Exploring a nanobody interface with a DUF1795 protein

The starting design is a nanobody modelled against the DUF1795 domain-containing protein of Planctobacterium marinum. Every structure and binding outcome here comes from prediction, not measurement.

Target sequence: MADFDLFSVMSLSLPDSWQKDEPELVPDAALNMGANVPEITLFNSENEAGNLAIKCYQFETKGPEQQVQLLKSVYAETEQEEVAPSVYCGLEELKGEEEGEDIAVTRWLIAITKSDKQFTLLTFSHSVSVTDLDSDASNQDITAIENAIKQAKWR

Starting nanobody, numbered sequentially along the chain: QVQLQESGGGLVQPGGSLRLSCAASGDISSVDAMGWYRQAPGHQRELVAVKSDVFAPYYTESVKGRFTISRDNARKMVYLQMNSLKPEDTAVYYCNAGPLTNWPYTDEDYSYWGQGTQVTVSS

This is the structural model for those sequences.
């Protein structure tokens, strides 16, 4: 099992075949001007069916009423499950296009509401070619991600 | 660096419809939301609608039920379908894109703006 510390908000454990891509290089001037927030990309070197991109958003909140409003907005079109105390996860399927190829995206929307003063939202996006959707490799990736989310340590 | 190009403005009769389009190009990795603002002569610029990847769309009260925002992530496009147009909708409409730091708004300090497109609803 390989451990990934994500944005100081969670620890994620995946099989050892999962690897992190090298960080995208950003020019020093862009970094100093508050450009691009790093996105984490993981891939399964054994299956090579797709990749997993992870983004984090953090919002200051003034109390539980605002937390409820944000939760309702995130899950307006999706059902959510409480996967840990004050941690919610919803699942959606999306379509995209990359370099002229149709892409299937499985996306987990994870809301962390452990504090009345902060709302944390993570997006996990697993992308494959549409022709590889429902393959054994793609399904193994999705299962590993789902299990990792349910077993994650949350801050 | 993100560039935004609006299209679809014009002159329309009251009760008519227009569809605004905004194409984003460049490094959109920091763009978590896209939306529309408008500014009428003698008024402050106001938010009209915002669409992100993660939250339900936001609309200012005066356009709810008449305007619909949509986004095509594959083509890096955002659209504003404007139905049942009224003379008070007359304004320059600006596309806006940026990170999500203060929902429902993009962070104006770090967001990108188009040049604007005129919408005129003649009475």

The nanobody's CDR2 straddles a target helix and nearby strands. Its F55 nestles against the target's F59, L70, S73 and V74, its V54 meets L121, and its A56 and D53 make backbone hydrogen bonds to S73 and R107. In CDR3, L100 rests on the target's Y57 and F59, and W103 on L70. In CDR1, D32 forms a salt bridge with the target's K55 and a hydrogen bond with Y57.

What happens with F to L at position 55 and A to L at position 56? The pair is predicted to be strongly deleterious. No reliable binding pose emerges. Leucine may fill the hydrophobic patch less well than phenylalanine, or crowd the target's S73 where alanine fits.

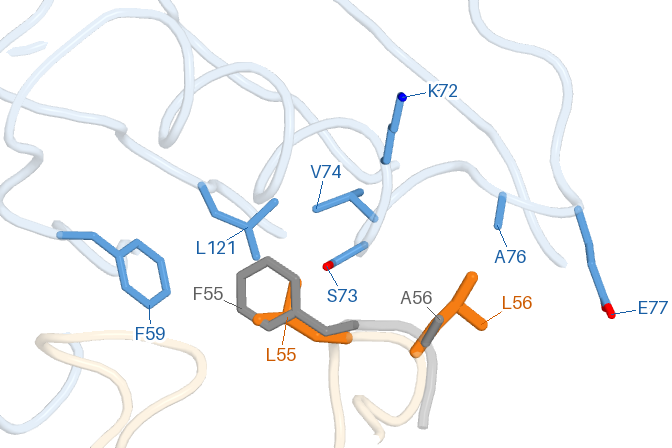
F to L at 55 and A to L at 56 near the target's F59, S73 and V74, with old side chains gray, new ones orange and target residues blue. These views use one predicted model apiece and draw its polar contacts as dashes; only those that persist from model to model count as bonds in the text.

How does the design take L to I at position 100 with Y to P at position 110? The prediction is deleterious. Isoleucine still meets the target's Y57 and F59, and proline, like tyrosine, only grazes M33. However, the pose shifts and the binder's D32 stops packing against Y57. Either mutation could be reshaping CDR3.

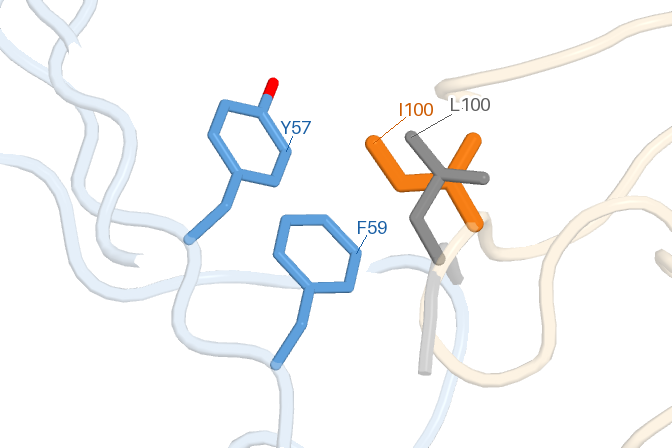
L to I at 100, beside the target's Y57 and F59.

What about S to T at position 30 and T to E at position 101? This variant is predicted to be neutral. Position 30 makes no lasting contact either way. Glutamate trades a brush with the target's F59 for packing against A35, and the binder's N73 reaches the target's K95, without evident benefit.

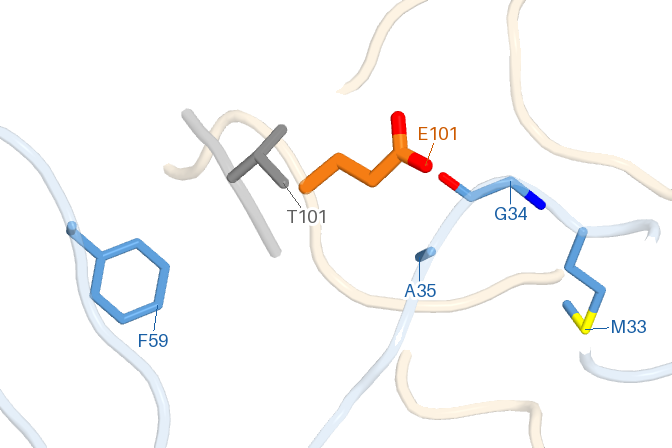
T to E at 101, near the target's A35 and F59.

What does F to H at position 55 do alone? It is predicted to be strongly deleterious, leaving no dependable pose. Histidine keeps a ring but is smaller and more polar, which probably suits the target's greasy F59, L70 and V74 poorly.

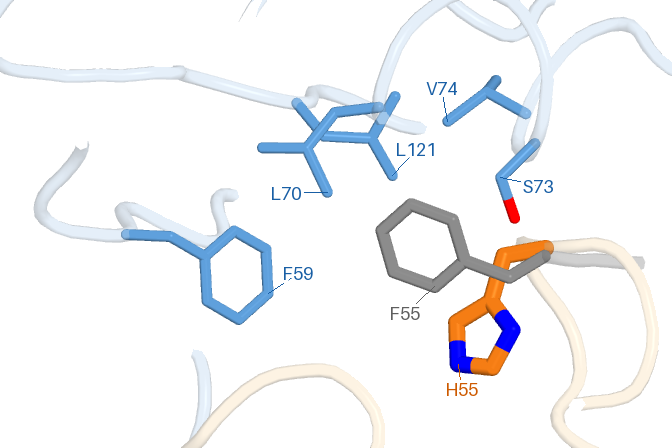
F to H at 55, among the target's F59, L70 and V74.

How do D to Y at position 32 and D to R at position 53 fare? Together they are predicted to be severely deleterious. The complex cannot be placed with confidence. Tyrosine cannot form a salt bridge with the target's K55, and arginine brings positive charge near its R107, so either could be responsible.

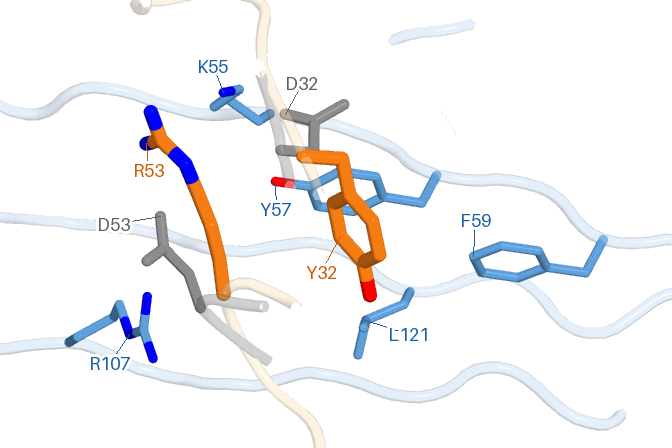
D to Y at 32 and D to R at 53, laid onto the earlier pose near the target's K55, Y57 and R107.

What follows from F to L at position 55 with Y to G at position 110? A deleterious effect is predicted. Leucine keeps the target's L70, S73 and V74 but loses F59, while glycine gives up a faint touch on M33. The pose moves, and the binder's D32 loses its hydrogen bond to Y57. The missing ring at 55 is a plausible cause, though not an isolated one.

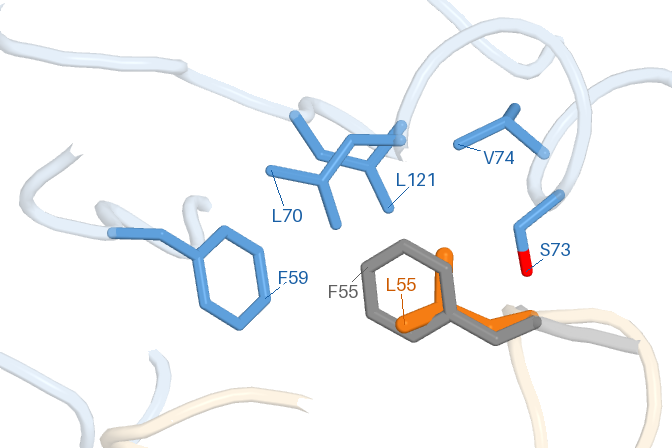
F to L at 55, with the target's F59, L70, S73 and V74.

Where does T to A at position 101 lead? The mutation is predicted to be neutral. Although the pose shifts, both residues merely skim the target's F59, suggesting that threonine's hydroxyl contributes little.

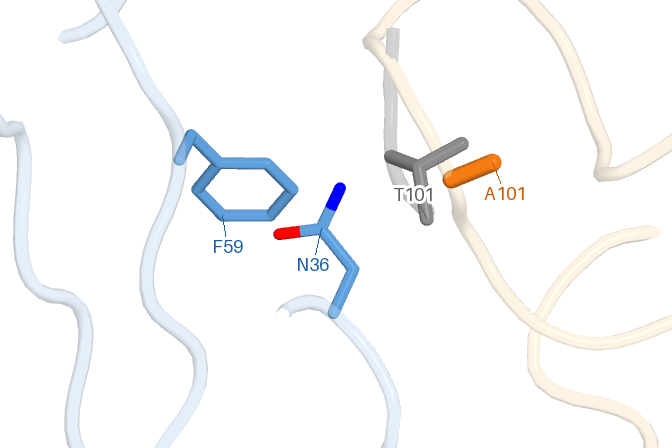
T to A at 101, near the target's N36 and F59.

What of D to T at position 27 and V to D at position 54? The predicted result is strongly deleterious, and no convincing pose remains. The binder's D27 has no stable contact to lose, whereas its V54 lies against the target's L121. Putting a charge on that hydrophobic surface is the likelier problem.

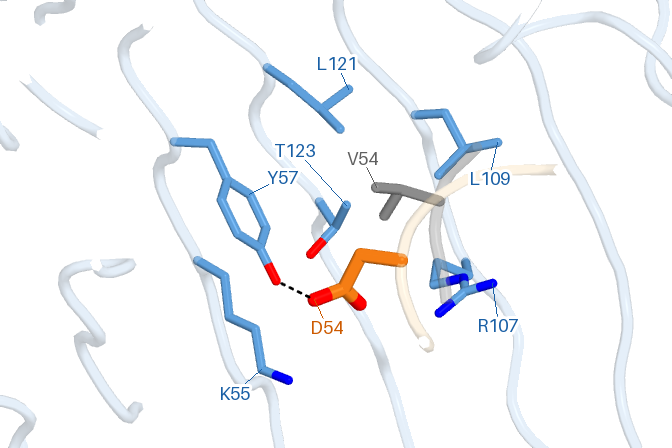
V to D at 54, near the target's Y57, L109 and L121.

How does T to N at position 101 work with W to Y at position 103? The pair is predicted to be beneficial and becomes the best design so far. The pose adjusts, with tyrosine retaining tryptophan's contact with the target's L70 and asparagine dropping the slight touch on F59. These contacts do not explain the gain.

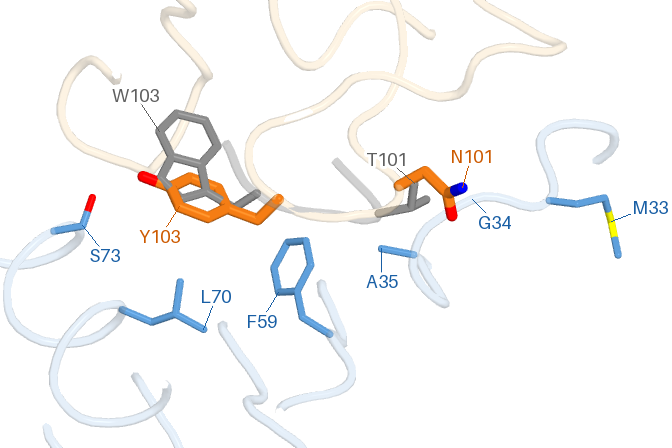
W to Y at 103 and T to N at 101, near the target's F59 and L70.

On that new base, what does P to G at position 104 do? It is predicted to be beneficial and is carried forward. Neither residue holds the target, but the binder's L100 and N102 gain hydrogen bonds to the target's N36, and the backbone of N102 gains one to Q66. Glycine's flexibility probably lets CDR3 settle closer.

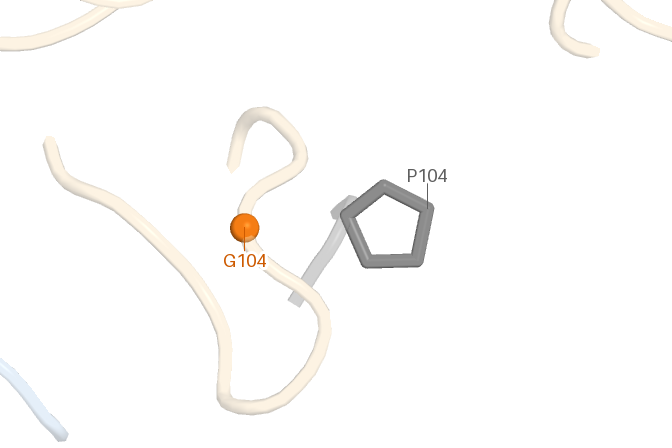
P to G at 104, with no target residue close enough to draw.

What if V to F at position 54 accompanies F to L at position 55? This is predicted to be highly deleterious. Phenylalanine keeps valine's current partners, the target's Y57 and L121, but leucine holds only V74, losing F59, L70 and S73. CDR3 also loses hydrogen bonds to the target's N36 and E60. A ring at 54 apparently cannot replace one at 55.

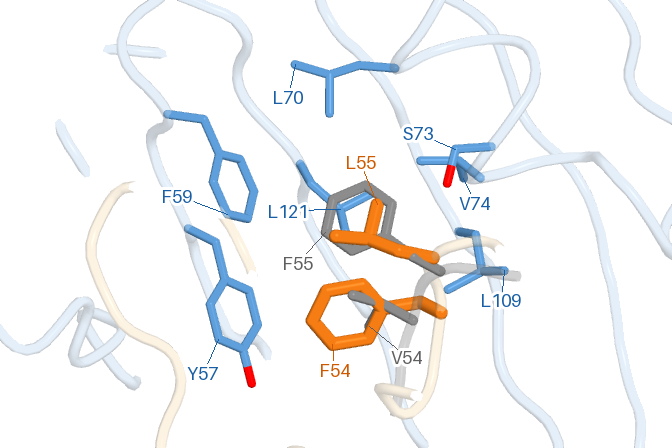
V to F at 54 and F to L at 55, near the target's Y57, V74 and L121.

How do N to K at position 102 and T to P at position 106 compare? They are predicted to be beneficial, giving a new best design so far. Lysine gives up asparagine's hydrogen bonds to the target's N36 and Q66, but forms a salt bridge and a backbone hydrogen bond with E60, which the binder's Y103 now also meets. The binder's D32 releases Y57, and its L100 releases N36. Charge pairing may outweigh these losses, though proline, without lasting contact itself, could help by stiffening the loop.

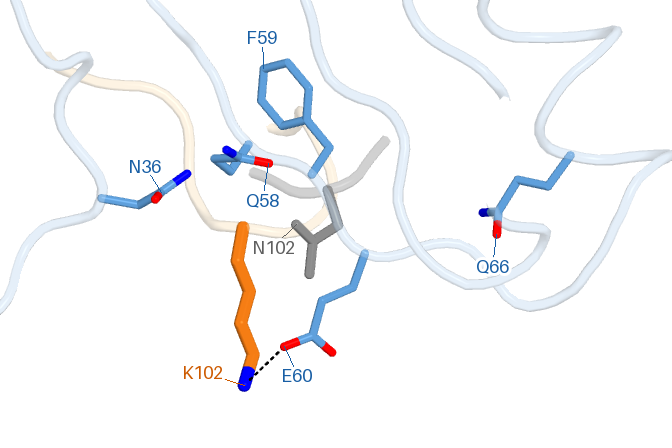
N to K at 102, near the target's N36, E60 and Q66.

What comes of K to D at position 102 with Y to G at position 110? The variant is predicted to be strongly deleterious. Aspartate restores hydrogen bonds to the target's N36 and Q66, but replaces the salt bridge with a like charge beside E60, and the binder's Y103 loses hold there. Glycine also removes the packing that Y110 now makes on the target's G34 and A35. Both losses may matter.

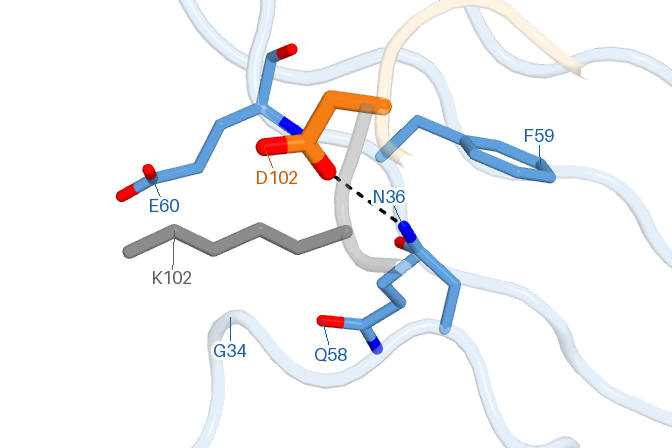
K to D at 102, near the target's N36 and E60.

What is the effect of D to Q at position 27 and Y to Q at position 103? The prediction is neutral. Position 27 stays free of steady contact. Glutamine at 103 only brushes the target's F59 and E60, while the binder's K102 gains packing on N36, so a ring at 103 seems dispensable here.

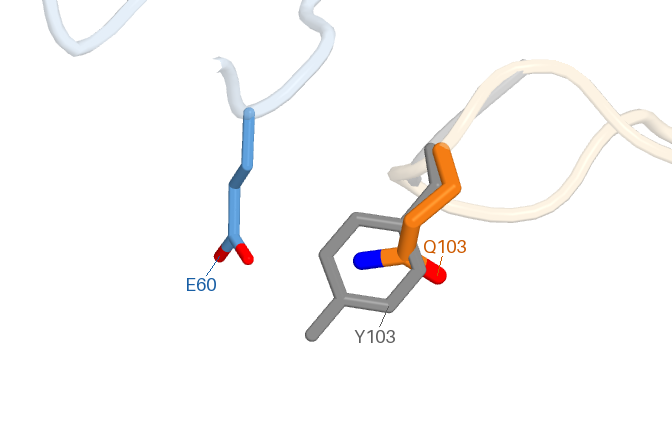
Y to Q at 103, beside the target's E60.

And D to E at position 27 with L to V at position 100? A strongly deleterious outcome is predicted. Yet glutamate reaches the target's P27, valine still meets F59, and the binder's D53 gains a salt bridge with R107. The contacts leave the drop unexplained, although valine's shorter, branched side chain may fit less well.

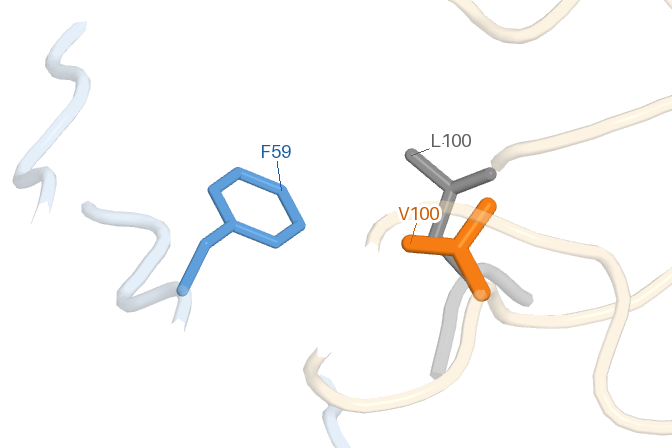
L to V at 100, beside the target's F59.

The best design overall carries N101, K102, Y103, G104 and P106, all in CDR3. It is predicted to bind far better than the start, with a confidently modelled interface.

Final nanobody: QVQLQESGGGLVQPGGSLRLSCAASGDISSVDAMGWYRQAPGHQRELVAVKSDVFAPYYTESVKGRFTISRDNARKMVYLQMNSLKPEDTAVYYCNAGPLNKYGYPDEDYSYWGQGTQVTVSS

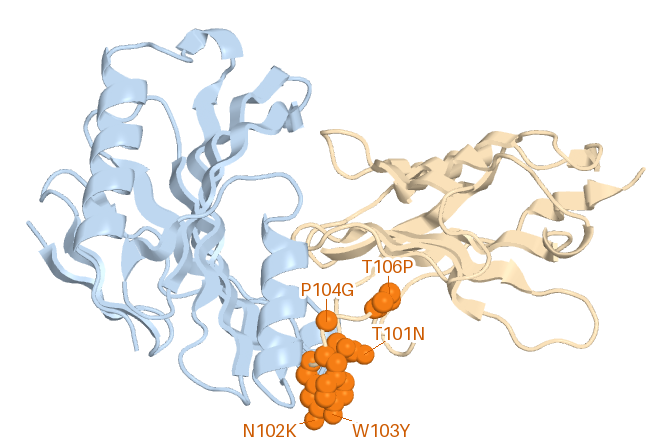
The final complex, with the target pale blue, the binder pale orange and side chains that differ from the start as orange spheres.

The predictions favor a hydrophobic anchor in the binder's CDR2: phenylalanine at 55 against the target's F59, L70, S73 and V74, and valine at 54 against Y57 and L121. They favor keeping the binder's small A56 and acidic D53, whose backbones bond to the target's S73 and R107. In CDR3, they favor leucine at 100 on the target's F59, lysine at 102 facing E60, glycine at 104 and tyrosine at 110 over G34 and A35, while 101 and 103 are more tolerant. They argue against histidine or leucine at 55, negative charge at 54 or 102, and isoleucine or valine at 100, although of these only the histidine is tested alone.